Q: An arginine sits in a loop of the target, close to a histidine and a run of leucines and prolines. What does a binder need at such a site? The target is a DNA-binding protein from Bacilli, possibly just one domain of it, and the binder is a nanobody.

Target sequence: MKFELEASDLEKITNDVIANVSAALIPKIEEMFMVISSQDELLTKKQVYENILKCTAATADELYFNRPDFPTLDLPSLPGVPRQHKRYSRKAVEAWIAANTKGRP

Starting nanobody: QVQLVESGGGLVQAGGSLRLSCAASRSDFNIYIMGWYRQAPGKQRELVADILKNGGADYADSVKGRFTIARDNAKNTAYLQMNSLKPEDTAVYYCNAIVYGGGLLALWGQGTQVTVSS

Computed backbone of the complex, before any changes:
Amino acid sequence: MKFELEASDLEKITNDVIANVSAALIPKIEEMFMVISSQDELLTKKQVYENILKCTAATADELYFNRPDFPTLDLPSLPGVPRQHKRYSRKAVEAWIAANTKGRP
Amino acid sequence: QVQLVESGGGLVQAGGSLRLSCAASRSDFNIYIMGWYRQAPGKQRELVADILKNGGADYADSVKGRFTIARDNAKNTAYLQMNSLKPEDTAVYYCNAIVYGGGLLALWGQGTQVTVSS
């Protein structure tokens, strides 16, 4: 189908499709996130360095936790309440390790 | 609809022990993290201990070695065993739970007073 005023019509139709697809996908993405999270494991810092990284806390801080790209989870808190200990997704940590083991900076 | 019910607070002499309990009103509800915060008069509320579903626990430095947190996932109940209590442990202790209900939410108990006399 070809349109000369059609360029703006095609852009509008494309944008409407993107918007409708996004609106339909957002609930499914949230549902998939819940499924993935139920198959994932929440970990403490100690569990990460002892069970996954298999190193001391000091070594893990120096090589992993202090890196700005090392994955952490944000958890809800109340205003004025001190921040909870940092938490980690097992799957996110393992994926980060895989990505950083295969490549060099 | 999920409520946290705390128990086990009270008055105790220095060196004594108390055991706090925090039970969710429903056992079929998924709670990711359970724990305790405390607030002494004139101070900000601080994390004391928390525990994940897999048993991974964290403690504030000030209670490490004296307090032990545990949970029974089948009952959605957490326990805080507080040994070698000191006057500086005097505070209102609040149970906390991180749950899912359309997003991650924090639930709080009403608090229980712990008073440690010298």

A: That arginine is R87, numbering each chain sequentially rather than by an antibody scheme. It starts in salt bridges with the binder's D50 and D58, while hydrophobic binder residues meet the target's L42, P76, L78 and V81. However believable they look, all structures and outcomes here are computed, not measured. Each trial mutates the incumbent, the best binder so far, and is compared with it.

Q: Trial 1 makes N54->F and D58->W in CDR2, and L105->W in CDR3. N54 hydrogen-bonds to the target's E41, Q47 and L42 backbone. D58 lies against target T44 and H85 besides pairing with R87, and L105 grazes target P76. What happens?

A: The variant ranks lower, with no reliable pose. Three large aromatics may be hard to accommodate, but none can be singled out.

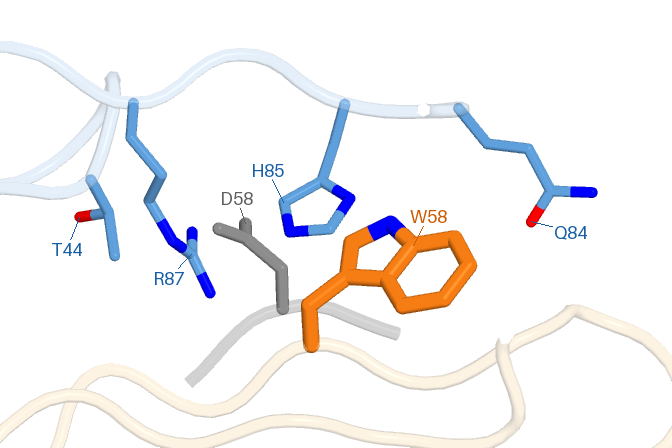
D58->W beside T44, H85 and R87, with the old side chain gray, the new one orange and target residues blue. Here and below, any dashes link polar atoms that lie close in one sampled model; some don't hold up in repeat predictions, and the text doesn't count them.

Q: Trial 2 combines Y32->V in CDR1 with I98->F and G101->R in CDR3. Only I98 has a steady contact, with target P76. How does it fare?

A: Computed binding goes up, making this the incumbent. F98 spans the target's L75, P76 and L78, V32 brushes target L42, and R101 has no steady partner. Framework Y37 and Q44 gain target L78 and P82 respectively, while binder L52 loses R87. A ring covering more of the hydrophobic loop is a plausible reason, though not an isolated one.

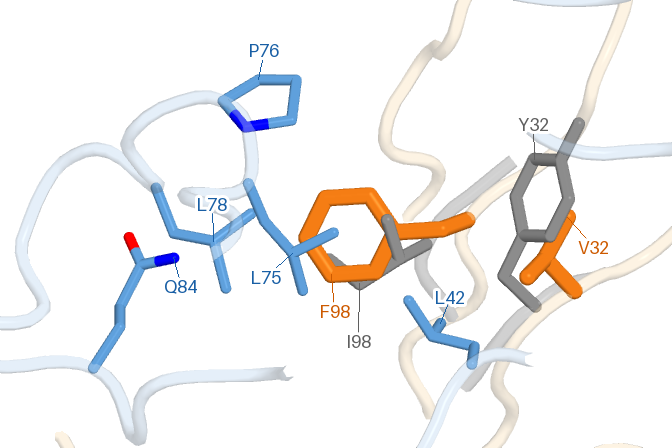
I98->F and Y32->V with target L42, L75, P76 and L78.

Q: Trial 3 brings G56->Y, D58->Q and A106->L. G56 skims target T44 and Q47, D58 pairs with R87, and A106 skims target L78. What follows?

A: It ranks far lower and finds no dependable pose. Enlarging two small residues near the target could cause crowding, but the three effects cannot be separated.

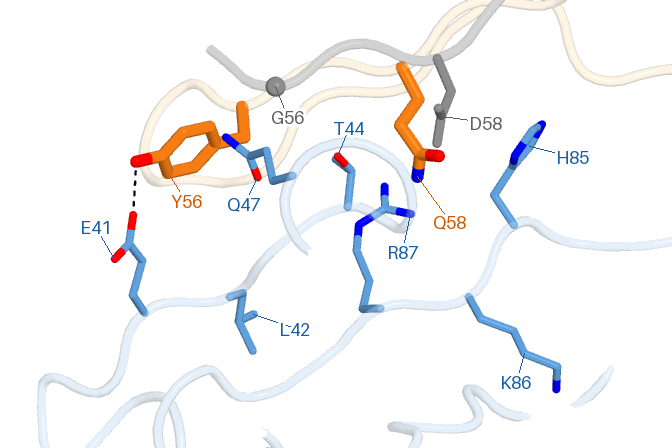
D58->Q and G56->Y near target T44, Q47, H85 and R87.

Q: Trial 4 has D50->L, L52->W and G103->L. In CDR2, D50 pairs with R87 and L52 rests on target L42, L43 and T44. G103, in CDR3, has no steady contact. And the result?

A: Computed binding drops sharply, and the pose is uncertain. Leucine cannot balance the arginine's charge and tryptophan may not fit where L52 sits, so either could be responsible.

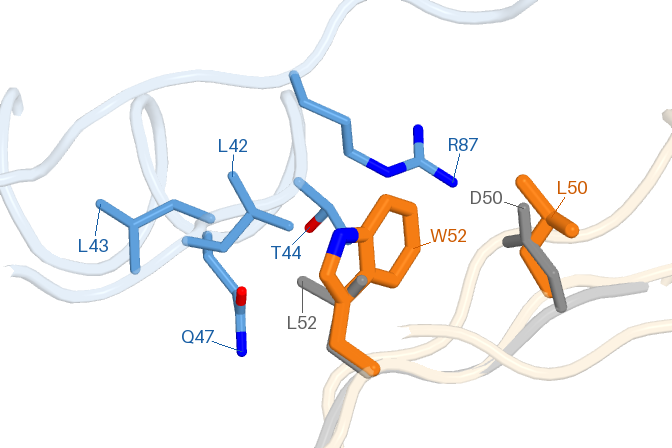
L52->W and D50->L laid onto the incumbent's pose, near target L42, T44 and R87.

Q: Trial 5 makes G56->D, F98->A and L104->F. G56 grazes target T44 and Q47, F98 covers target L75, P76 and L78, and L104 meets P76. Where does it rank?

A: Far lower, without a trustworthy pose. Alanine gives up the ring's hydrophobic surface, which may matter, though the other mutations could too.

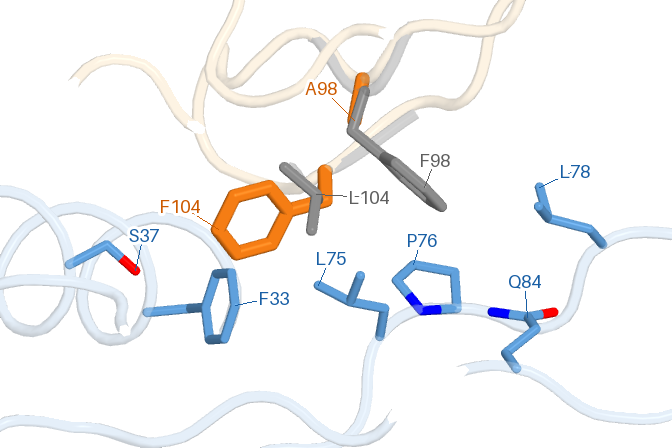
L104->F and F98->A overlaid on the incumbent's pose, by target L75, P76 and L78.

Q: Trial 6 is G103->Y alone, at a position with no steady target contact. What does it do?

A: The ranking is about the same, so the incumbent stays. Tyrosine finds no lasting partner either, suggesting that this position lies outside the interface.

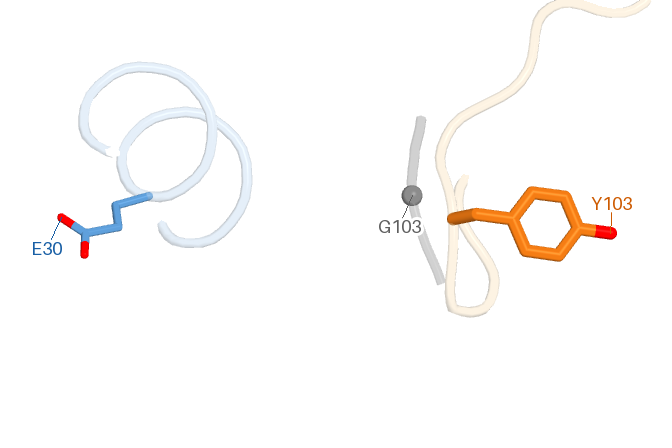
G103->Y with target E30.

Q: Trial 7 is D50->F, replacing one of the salt-bridge partners of R87. What is predicted?

A: A much weaker binder, with no settled pose. This single mutation shows that the position matters, although lost charge and added bulk are both possible causes.

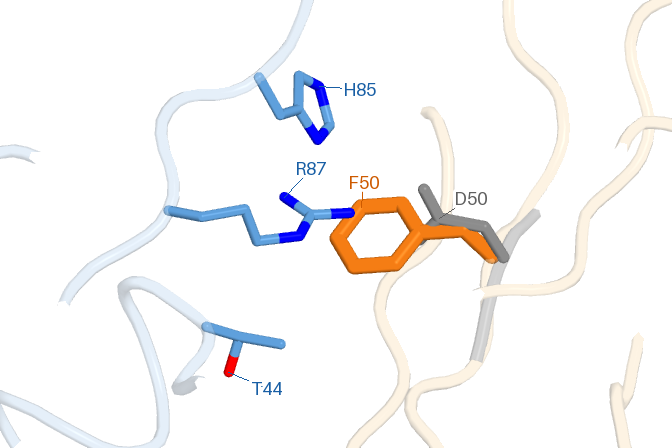
D50->F placed on the incumbent's pose, near target T44, H85 and R87.

Q: Trial 8 joins L52->M, N54->D and G103->D. L52 lies along target L42 to T44, N54 hydrogen-bonds to target E41, L42 and Q47, and G103 is free. How does it compare?

A: It ranks much lower and lacks a reliable pose. An aspartate at 54 might be repelled by target E41, but it is only one of three changes.

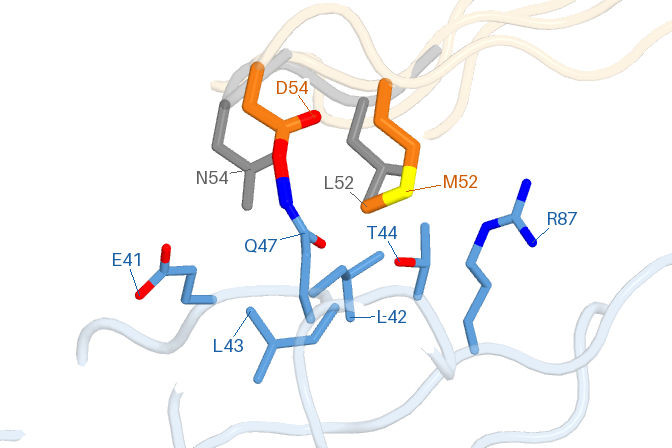
L52->M and N54->D near target E41, L42, T44 and Q47.

Q: Trial 9 is N30->I in CDR1, where the asparagine has no steady contact. What comes of it?

A: The variant is expected to be a stronger binder and becomes the incumbent. I30 settles against I36 on a target helix, so the gain probably comes from burying more hydrophobic surface.

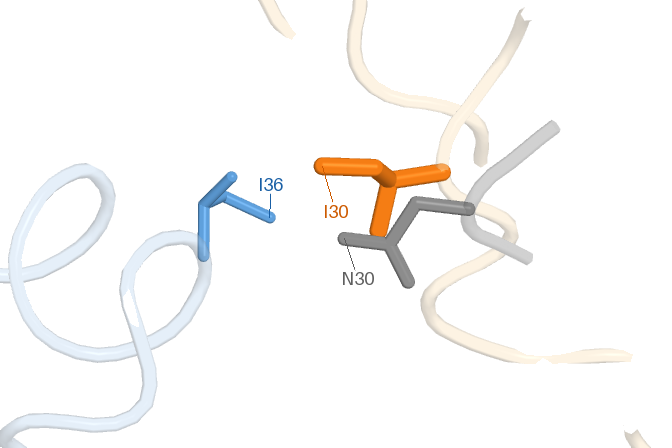
N30->I beside target I36.

Q: Trial 10 is L104->D, changing a CDR3 leucine that leans on target P76. What is the effect?

A: Computed binding goes down. D104 holds no steady contact, and although binder L105 picks up target I29, binder Q44 loses target P82, and L47 and D58 lose contacts with target H85. A charge probably suits this nonpolar patch poorly and shifts the fit.

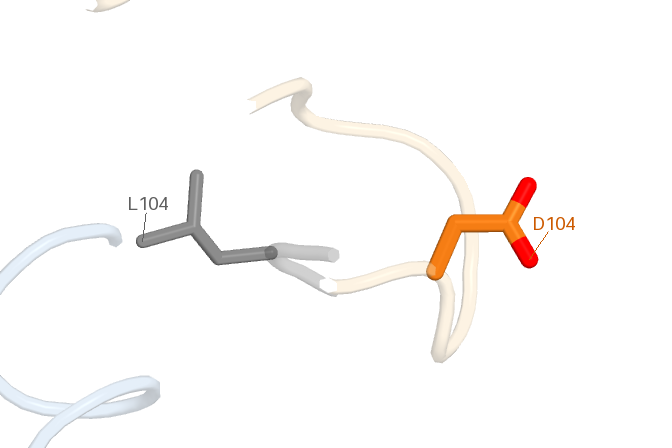
L104->D, with the old binder laid onto the new pose and no target residue close enough to draw.

Q: Trial 11 makes I30->N, V32->Y and L105->G. I30 contacts target I36, V32 lightly touches target I36 and L42, and L105 has no steady partner. How does it do?

A: It ranks lower. Y32 reaches I36, but binder N30 and Y100 lose it, G105 touches nothing steadily, and contacts with target P82 and H85 drop away. That fits the value of isoleucine at 30, without excluding the other changes.

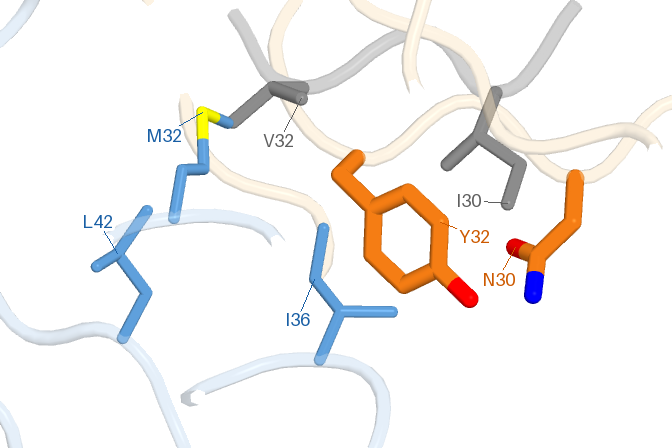
V32->Y and I30->N near target M32, I36 and L42.

Q: Trial 12 is N54->S, shortening the residue that hydrogen-bonds to target E41, Q47 and the L42 backbone. What happens?

A: Computed binding falls steeply. Serine only grazes those three residues and seems a poor stand-in, though the lost bonds need not explain the whole drop.

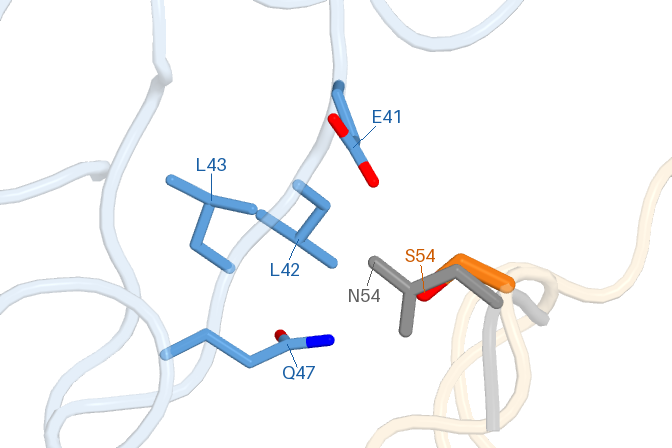
N54->S with target E41, L42 and Q47.

Q: Trial 13 is D58->S. The aspartate touches target T44, hydrogen-bonds to H85 and forms a salt bridge with R87. Where does that land?

A: Roughly level with the incumbent, which is kept. Serine barely reaches any of the three, so this salt bridge appears dispensable, perhaps because binder D50 still pairs with R87.

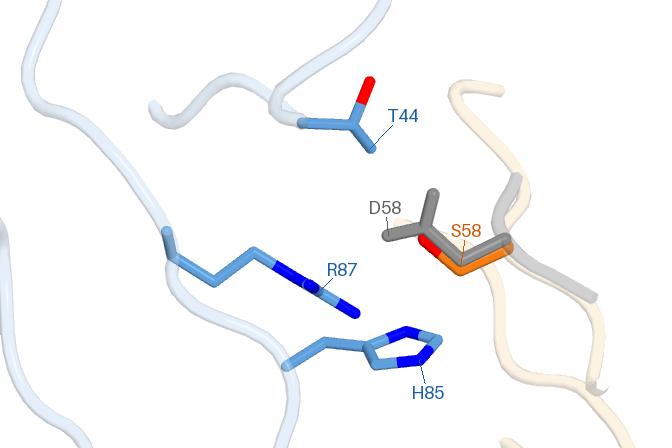
D58->S beside target T44, H85 and R87.

Q: Trial 14 combines K53->I and N54->G in CDR2 with L105->T. K53 and L105 have no steady contacts, while N54 has its hydrogen bonds to target E41, L42 and Q47. What is the outcome?

A: It ranks higher and takes over as incumbent. I53 brushes target V35, T105 brushes target P76, and G54 has no steady contact. Binder V32 gains target M32, and D58 shifts its packing from target T44 and H85 to R87. So N54's bonds are not indispensable. Glycine may let the loop resettle where serine does not, but the contacts leave the gain largely unexplained, and no mutation can take sole credit.

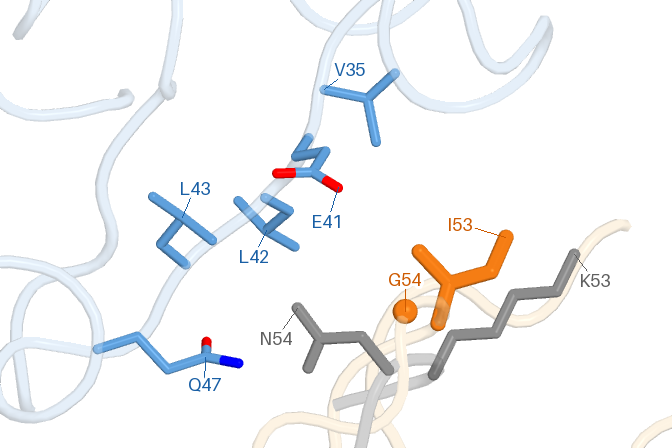
N54->G and K53->I near target V35, E41, L42 and Q47.

Q: Trial 15 has G56->D, N96->D and L104->F. G56 skims target T44 and Q47, N96 in CDR3 skims target L78, and L104 sits against target L75 and P76. What is expected?

A: A far weaker binder, with no dependable pose. G56->D and L104->F also appear in trial 5, which casts suspicion on that pair without separating them. A new charge near L78 could hurt as well.

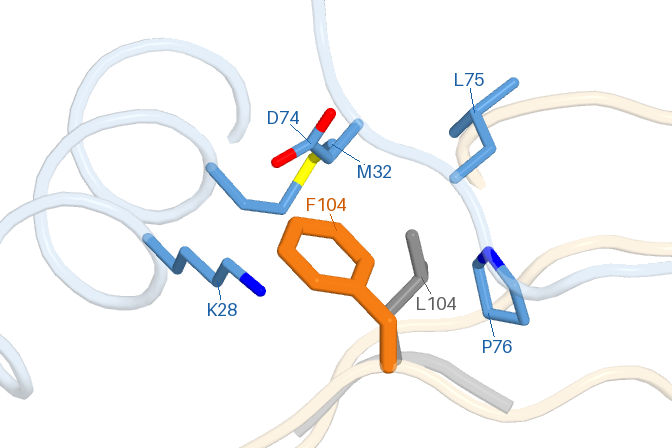
L104->F laid onto the incumbent's pose, by target M32, L75 and P76.

Q: Trial 16 makes I30->V, V32->M and Y100->V. I30 meets target I36, V32 meets target M32, and Y100 in CDR3 meets both. How does it rank?

A: Lower. Both new valines keep I36, the new methionine touches target V35 and L42, and target M32 loses those two partners while gaining binder L104. Smaller side chains may cover the helix less well, though the cause is not isolated.

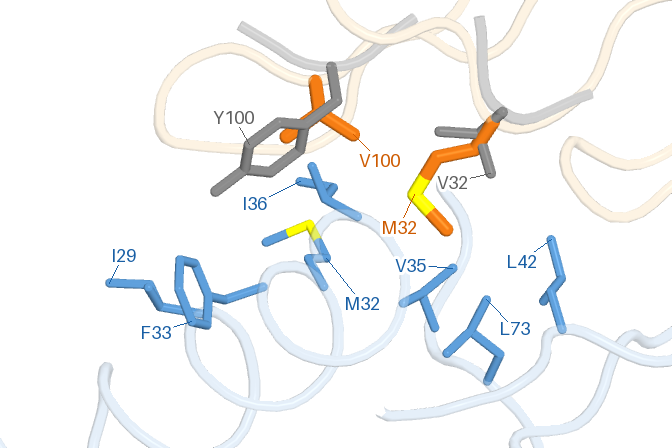
V32->M and Y100->V among target M32, V35, I36 and L42.

Q: Trial 17 is D50->S, putting a small polar residue in place of the aspartate paired with R87. What results?

A: Computed binding goes down heavily, and no reliable pose emerges. Serine fares badly just as phenylalanine does, so the missing charge is a likelier cause than bulk.

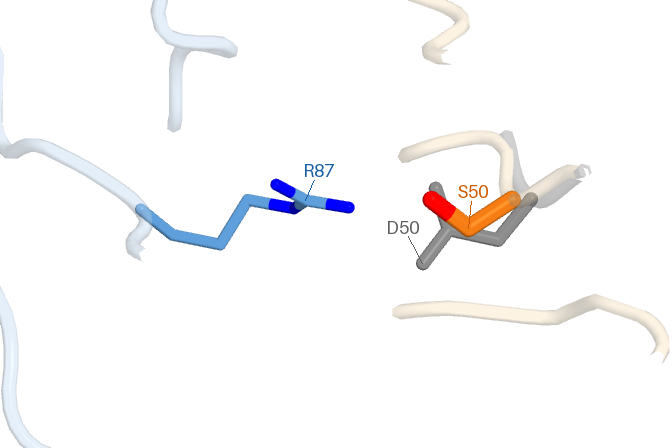
D50->S overlaid on the incumbent's pose, beside target R87.

Q: Which design is best overall?

A: The one from trial 14, which ranks far higher than the start and has a confidently predicted interface. It carries N30->I, Y32->V, K53->I, N54->G, I98->F, G101->R and L105->T.

Final nanobody: QVQLVESGGGLVQAGGSLRLSCAASRSDFIIVIMGWYRQAPGKQRELVADILIGGGADYADSVKGRFTIARDNAKNTAYLQMNSLKPEDTAVYYCNAFVYRGGLTALWGQGTQVTVSS

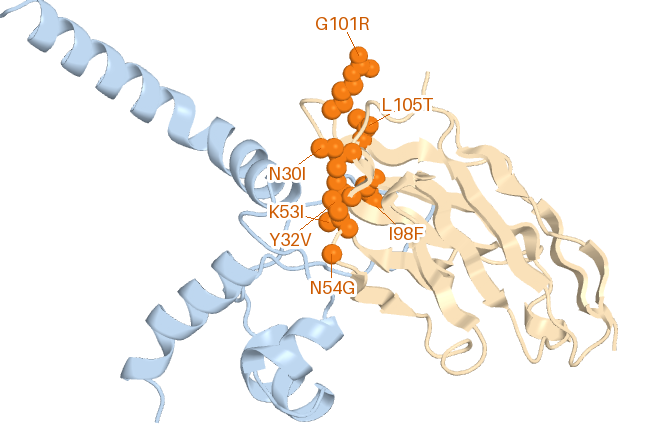
The whole final complex, with the target pale blue, the binder pale orange and side chains that differ from the start as orange spheres.

Q: So what does this target want from a binder?

A: The predictions favor one well-placed charge amid broad hydrophobic contact. The charge is aspartate at binder position 50, facing target R87, whereas the neighboring D58 can give way to serine.

On the target's helix, they favor binder I30 against I36, with V32 and Y100 covering target M32. Along the target's loops, binder F98 and L104 meet the patch around L75 and P76, I33 and L52 meet L42, and framework Y37 and W108 meet L78 and V81. Of these nonpolar side chains, only those at 30 and 104 are tested singly.

The predictions argue against removing the charge at 50, putting aspartate at 104 or using serine at 54, where asparagine or, alongside its companion mutations, glycine does better. Replacing G56 or L52 also looks risky, though that evidence comes only from combined mutations.